Sequence changes in a minibinder modelled against a death-on-curing family toxin

The target was a type II toxin-antitoxin system death-on-curing family toxin from Pseudomonadota.

Target sequence: MHHKIETVEVEGNWYNTEKATDFVVSSFKELSIEEISNINKSYGGSHTLTDEIGTILANMSYRENFYDKIAVAIRDIAGRHLFNDGNKRTAQTVVEQLVNKNNMNLSPVQIRKVIDDVATGKLREIEDISRALKYEK

Starting binder sequence: SLLEHFKEEGGSEESLKILKEFQDKAQKESKKEKPDKQKLLKEGAKAAKKTGDPLAVIVVLAIIINFFN

Folding the sequences together gives this model.
Amino acid sequence: MHHKIETVEVEGNWYNTEKATDFVVSSFKELSIEEISNINKSYGGSHTLTDEIGTILANMSYRENFYDKIAVAIRDIAGRHLFNDGNKRTAQTVVEQLVNKNNMNLSPVQIRKVIDDVATGKLREIEDISRALKYEK
Amino acid sequence: SLLEHFKEEGGSEESLKILKEFQDKAQKESKKEKPDKQKLLKEGAKAAKKTGDPLAVIVVLAIIINFFN
Repeated sequence: MHHKIETVEVEGNWYNTEKATDFVVSSFKELSIEEISNINKSYGGSHTLTDEIGTILANMSYRENFYDKIAVAIRDIAGRHLFNDGNKRTAQTVVEQLVNKNNMNLSPVQIRKVIDDVATGKLREIEDISRALKYEK
Repeated sequence: SLLEHFKEEGGSEESLKILKEFQDKAQKESKKEKPDKQKLLKEGAKAAKKTGDPLAVIVVLAIIINFFN
């Protein structure tokens, strides 16, 4: 079970994490619906099958931590077969661009390994996908 | 990104360097099988105090949320 930090003691003072959560939300650099659509078109796709791109972005926004946001993107694009074609390559490029835009460190090789495991059904739940993204072998 | 947003909110280059070092530590810790969140909170409090910037405590907490919440 994922335990969120809602209050924390720092140097004898207690803090509500609400302002910090607001800071995280304000700092996150997203991809637009158009950017994701264009990435998929470059890999031979033409339309969505299982959801709307905007719903994927909304699902990501409900997650606070970066790895969970990326896990949602992988699950919804590659695991749930969002597009008619190019889903694994679309998921890879989307995640790589999010990693770059947010100045994060996550190797393309690890991203591909996780995407493959999600696409084949070896990983399904956000918690498991997120953990796999963190753990590099 | 968190540190770009900190700079946009008026964070100094000196404070940015300190918080960058903390962010790198937090990310490395987040990749461990058994992360020590309490150790990070202590290190983050020390980093925030070193900056003297009143926003820095919020940024330290945001970094932890970004990797752990």

All structures and all effects on binding described here were predicted by computer, and none was measured experimentally.

The first design introduced S30P into helix 2 of the starting binder, where the serine formed a hydrogen bond with target Y67. It ranked lower, and the starting binder remained the template, the leading design on which changes were built and against which they were compared. The proline lay against target K134 and Y135, and binder K31 lost contact with K134. Proline has no hydroxyl and tends to distort helices, either of which could explain the decline.

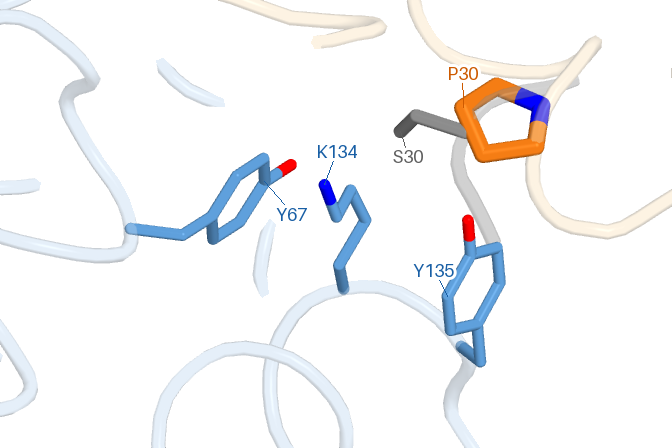
S30P near target Y67, K134 and Y135, with the old side chain in gray, the new one in orange and target residues in blue. Only one of the repeated predictions is pictured each time, with dashes for its possible hydrogen bonds; some don't hold up in repeat predictions, and the text doesn't count them.

F6L+I65M altered two hydrophobic residues of the binder. F6, in helix 1, only grazed target F23, while I65, in helix 4, rested against target A20, V24 and E64. The design scored far below the template and could not be placed reliably on the target. A smaller residue at 6 may have loosened the binder's core, or the flexible methionine may have fitted less well than isoleucine, but the two effects could not be separated.

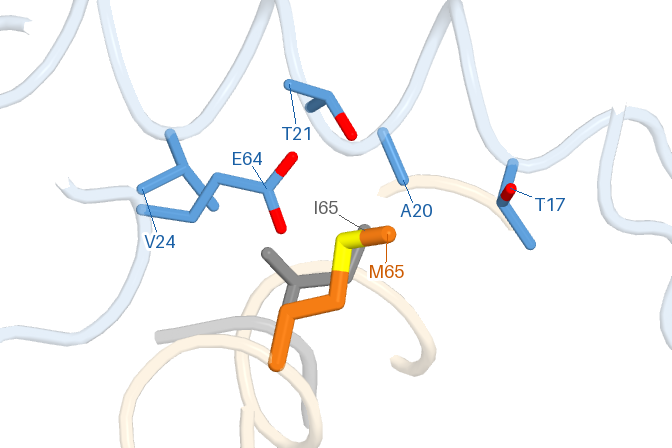
I65M with target T17, A20, T21, V24 and E64.

K31F+A45L was tested next. Binder K31, in helix 2, contacted target K134 and hydrogen-bonded to the backbone of target N105, and binder A45, in helix 3, lay just within reach of target V10 and E11. The pair was predicted to be advantageous and became the template. F31 gave up the hydrogen bond but sat against target Y67 and K134, while L45 reached target V10 and Y15. Binder L41 and K42 also met V10, and binder Q38 bonded to the backbone of target E9, although binder L61 lost contact with target V8. Greater burial of nonpolar surface probably helped, but neither change could be credited alone.

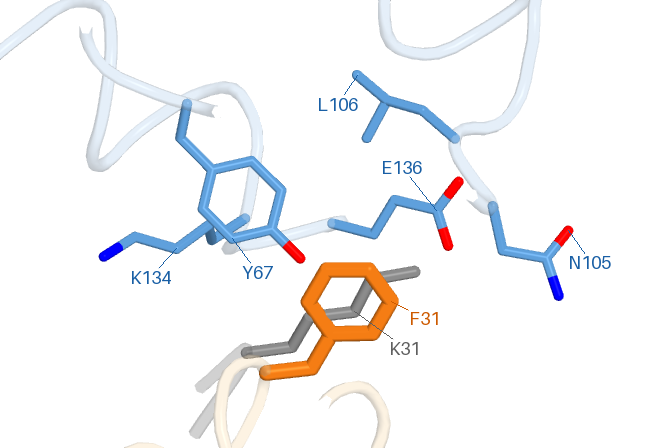
K31F with target Y67, N105, L106, K134 and E136.

A62V enlarged a helix 4 alanine that faced target A20 and F23. The design ranked far lower, and no dependable binding mode emerged. The alanine probably occupied a close junction between binder and target helices that could not accommodate a branched side chain.

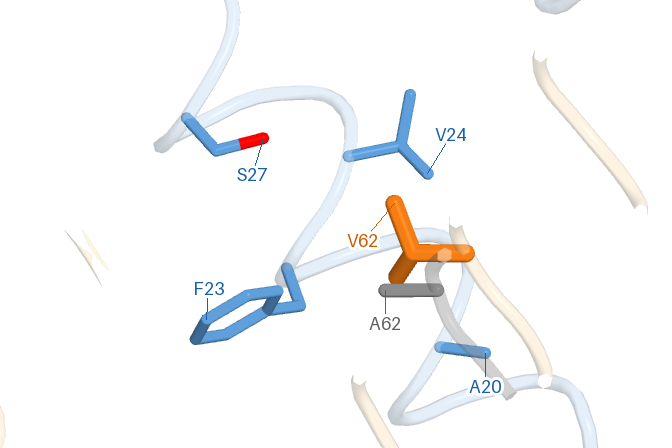
A62V with target A20, F23, V24 and S27.

F31S replaced the binder ring that lay against target Y67 and K134. The change was predicted to be tolerated, with no clear gain, and the template kept F31. The serine made only marginal contact with target K134 and Y135. The hydrogen bonds from binder S30 and Q38 disappeared, while binder L61 met target A20 and the backbone of binder F67 bonded to target K134. The ring thus appeared dispensable, which suggested, without proving, that A45L had supplied more of the earlier gain.

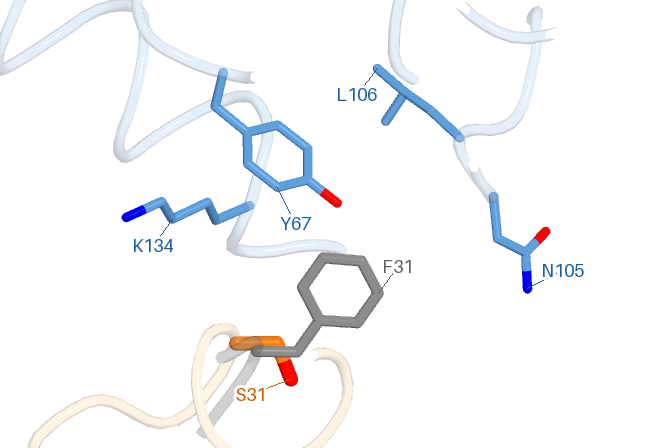
F31S with target Y67, N105, L106 and K134.

A62W placed tryptophan at the helix 4 position opposite target A20 and F23. It underperformed severely in silico and yielded no trustworthy complex. An indole ring can pair well with phenylalanine, but a site that seemed too small for valine was unlikely to admit it.

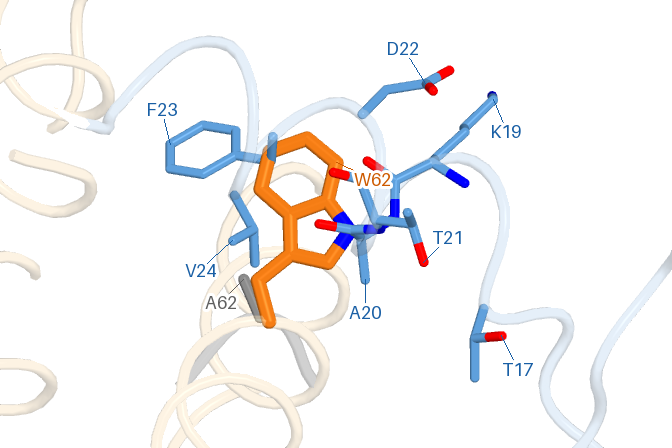
A62W laid onto the template's pose, with target T17, K19, A20, T21, D22, F23 and V24.

F6A removed the helix 1 ring that had only slight contact with target F23. The change was predicted to be highly damaging, and the binder's position became uncertain. So small a contact did not explain the result. The phenylalanine may instead have supported the binder's fold, in which case its loss could also account for the outcome of F6L+I65M.

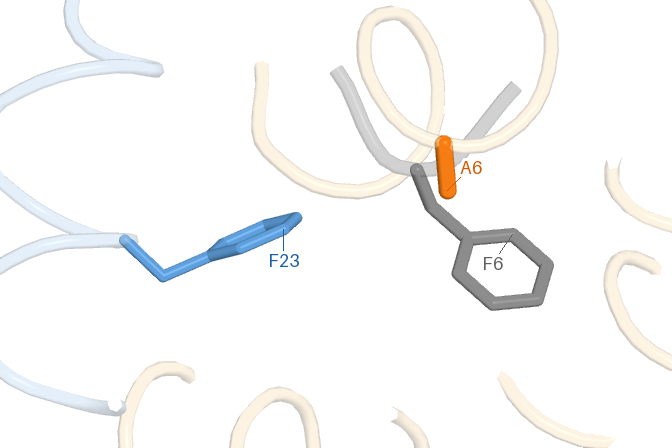
F6A laid onto the template's pose, with target F23.

L45F exchanged the helix 3 leucine contacting target V10 and Y15 for an aromatic residue. This design outperformed the template in silico and replaced it. F45 had the same partners, and its broader, flatter side chain probably covered this hydrophobic patch more fully. Elsewhere, binder Q27 gained a hydrogen bond to target N105, and binder I65 and N69 contacted target T17 and K4, respectively. These additions came with the loss of the Q38 hydrogen bond and of binder K42's contacts with target V10 and E11.

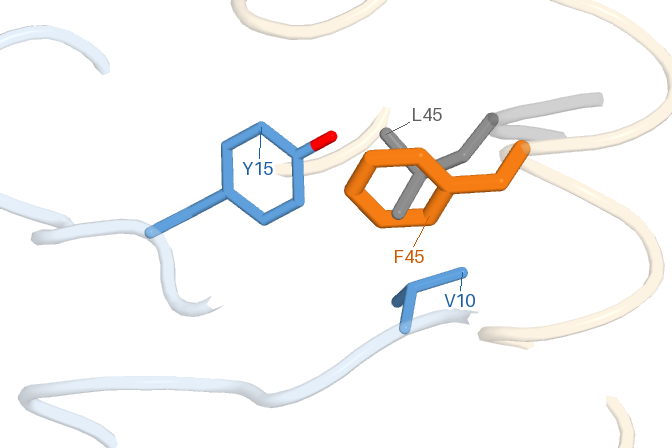
L45F with target V10 and Y15.

F67L reduced the size of a residue near the end of binder helix 4 that lay against target Y67 and M104. The design was predicted to bind more tightly and was adopted as the template. L67 retained only the tyrosine contact, while binder Q27 now reached M104 and binder E33 met target Y135. The smaller hydrophobic side chain may have let helix 2 and the following loop settle closer to the target.

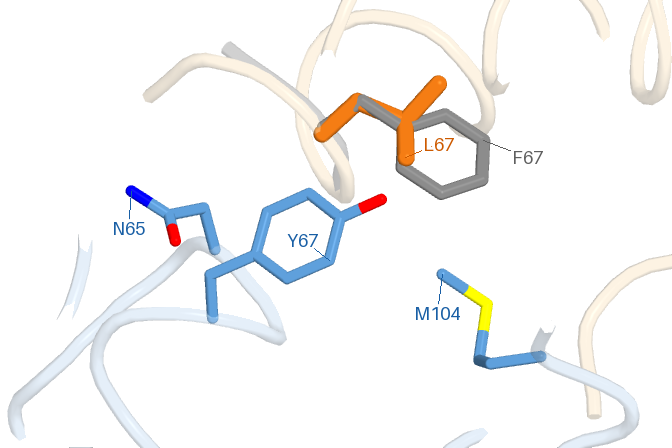
F67L with target N65, Y67 and M104.

L2Y changed a helix 1 leucine that nestled among target F23, V24 and S27. It scored far below the template. The tyrosine touched only F23, the backbone hydrogen bond between binder S1 and target S27 broke, and binder L55 and A62 lost contact with target F23 and A20, respectively. New interactions of binder H5 with target S27 and binder I65 with target T21 did not compensate. The long, rigid ring probably fitted the leucine's site poorly and displaced its neighbors.

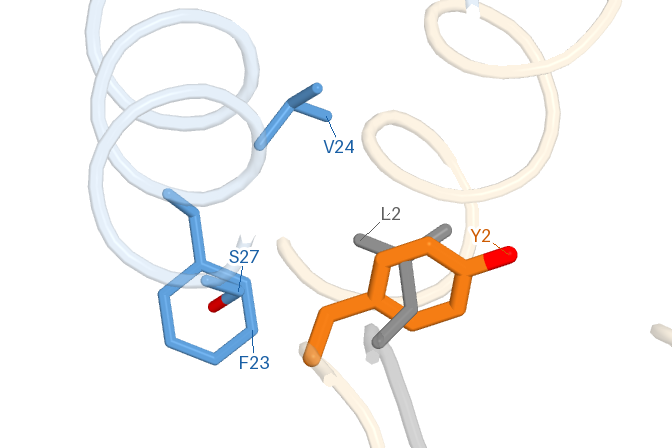
L2Y with target F23, V24 and S27.

A62L put leucine in place of the binder alanine adjoining target A20 and F23. The design was predicted to bind much more weakly, and its placement was unreliable. Leucine favors helices and, unlike valine, does not branch next to the backbone, so side-chain volume seemed the likelier obstacle.

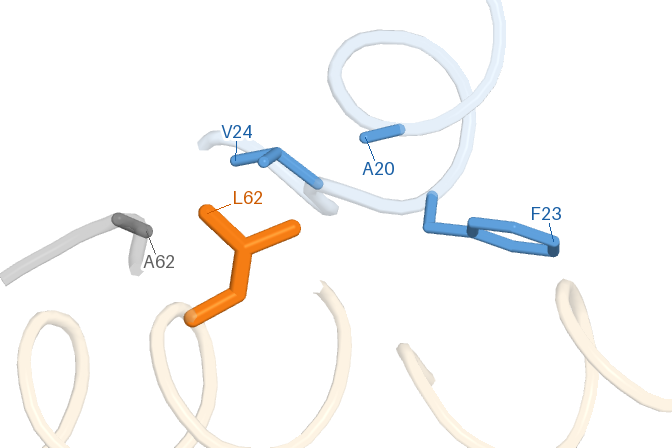
A62L with target A20, F23 and V24.

S30Q lengthened the polar helix 2 residue that hydrogen-bonded to target Y67. This design ranked far lower than the template. The glutamine still touched Y67 but no longer bonded to it. Binder Q27 lost its contact with target M104 and its bond to the N105 backbone, and binder E4 lost its bond to target N103. A salt bridge between binder E8 and target K29 and new bonds from binder N66 and N69 did not offset these losses. The longer side chain probably disturbed a spacing that suited serine.

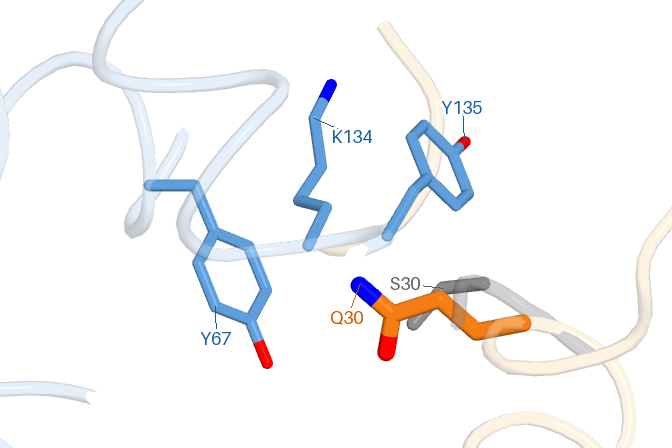
S30Q with target Y67, K134 and Y135.

K49R substituted arginine for a helix 3 lysine that formed a salt bridge with target E11. The design ranked level with the template, which was retained. Arginine preserved the salt bridge, so either positive side chain appeared adequate. The contact between binder Q27 and target M104 was lost without evident cost.

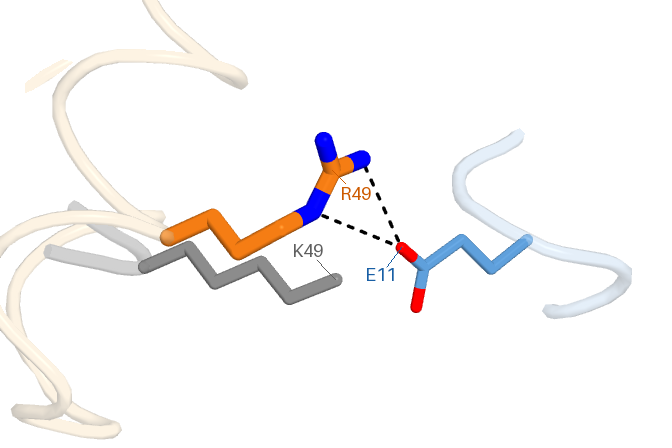
K49R with target E11.

A62I introduced isoleucine where the binder's alanine met target A20 and F23. It was predicted to be severely damaging and gave no credible arrangement of the two proteins. Together with valine, tryptophan and leucine, this result suggested that the site had room for little more than a methyl group.

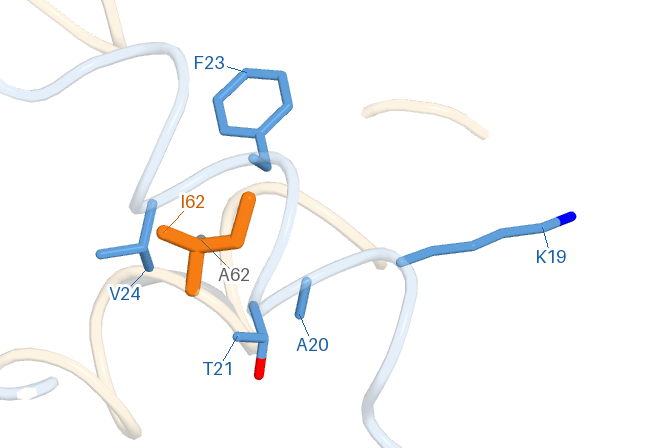
A62I laid onto the template's pose, with target K19, A20, T21, F23 and V24.

L2E placed a negative charge at the binder position contacting target F23, V24 and S27. The design underperformed by a wide margin in silico, and its location on the target was unresolved. Burying a carboxylate against a largely nonpolar surface is usually costly. With the tyrosine result, this suggested that both the shape and the hydrophobicity of leucine mattered.

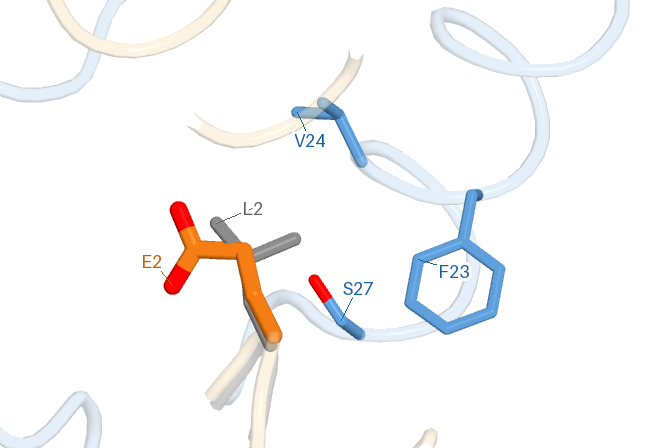
L2E laid onto the template's pose, with target F23, V24 and S27.

S30G+F68W combined changes in binder helices 2 and 4. S30 hydrogen-bonded to target Y67, and the backbone of F68 bonded to target H2. The pair scored far below the template. G30 only brushed target K134, the backbone of W68 bonded to target N65 instead of H2, and binder N69 lost its interactions with target H2 and K4. Glycine may have weakened helix 2 as well as removing the hydroxyl, and tryptophan may have shifted the binder's C-terminus, but their contributions were not resolved.

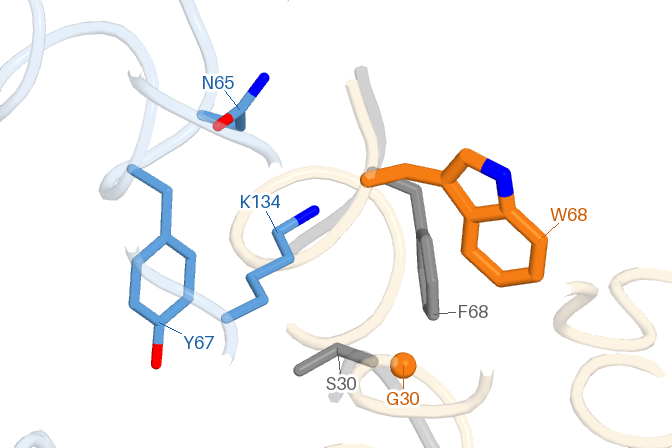
S30G+F68W with target N65, Y67 and K134.

V59I added one carbon to a helix 4 residue that rested on target F23. The design ranked lower and was not kept. Isoleucine maintained that contact, but binder H5 no longer reached target S26. The extra bulk may have nudged helix 1 out of place in the close-fitting cluster around F23.

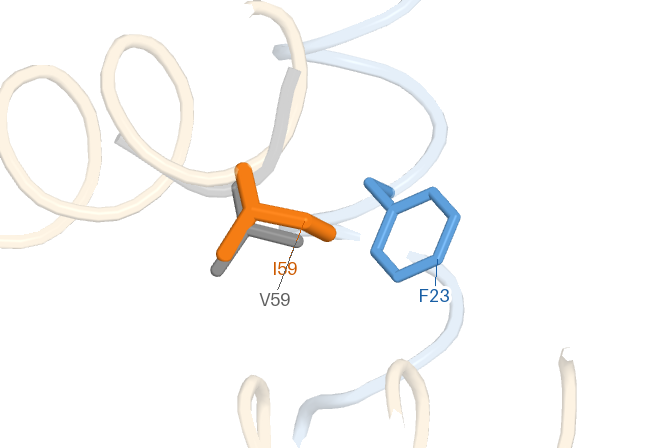
V59I with target F23.

E33N shortened and neutralized a binder loop residue that lay against target Y135. Predicted binding was essentially unchanged, and the template kept the glutamate. The asparagine scarcely reached Y135, and binder Q27 again lost contact with target M104. Both contacts therefore seemed minor, leaving the benefit of F67L poorly explained by the contacts it had added.

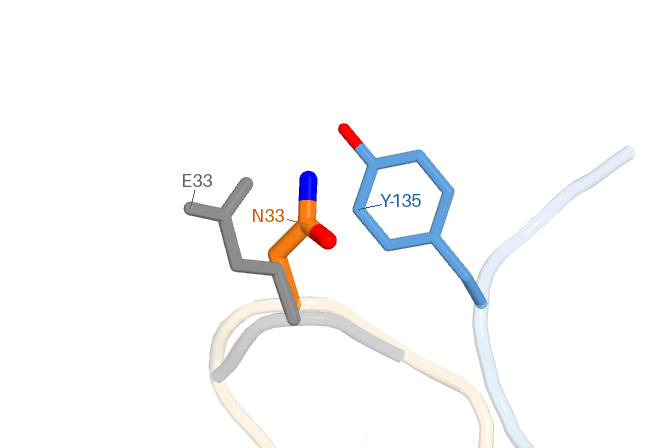
E33N with target Y135.

The best design overall carried K31F+A45F+F67L relative to the starting binder, with position 45 having passed through leucine. It ranked far higher than the starting binder, and its interface was predicted with confidence.

Final binder sequence: SLLEHFKEEGGSEESLKILKEFQDKAQKESFKEKPDKQKLLKEGFKAAKKTGDPLAVIVVLAIIINLFN

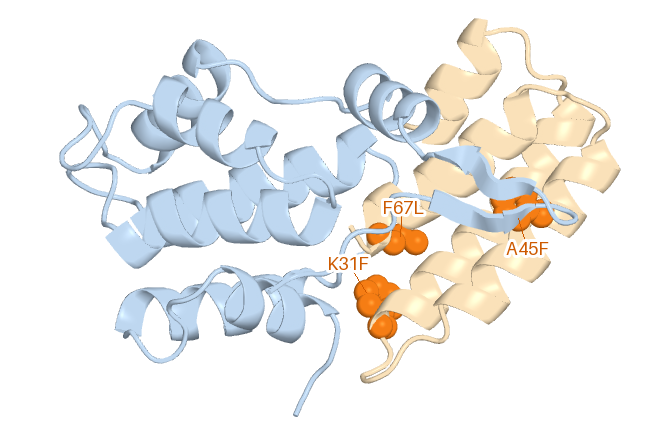
The final complex, with the target in pale blue, the binder in pale orange and side chains that differ from the start as orange spheres.

The predictions favored a close hydrophobic fit around target A20, F23 and V24, supplied by binder L2, L55, I58, V59, A62 and I65. Within this group, they favored leucine over tyrosine or glutamate at 2, valine over isoleucine at 59, and alanine over every larger residue tried at 62. F6 was also preferred, possibly to support the fold. Added bulk was favored at binder position 45, where phenylalanine covered target V8 and V10 in the final model.

Beside target Y67, the predictions favored leucine over phenylalanine at binder position 67 and the small, polar serine at 30, although its hydrogen bond alone may not explain that preference. Binder positions 31 and 33 were more permissive, and position 49 accepted lysine or arginine opposite target E11. The changes to avoid, according to the predictions, were crowding or charging the contact around target F23, removing the binder's F6 ring, and replacing its S30 with proline or glutamine.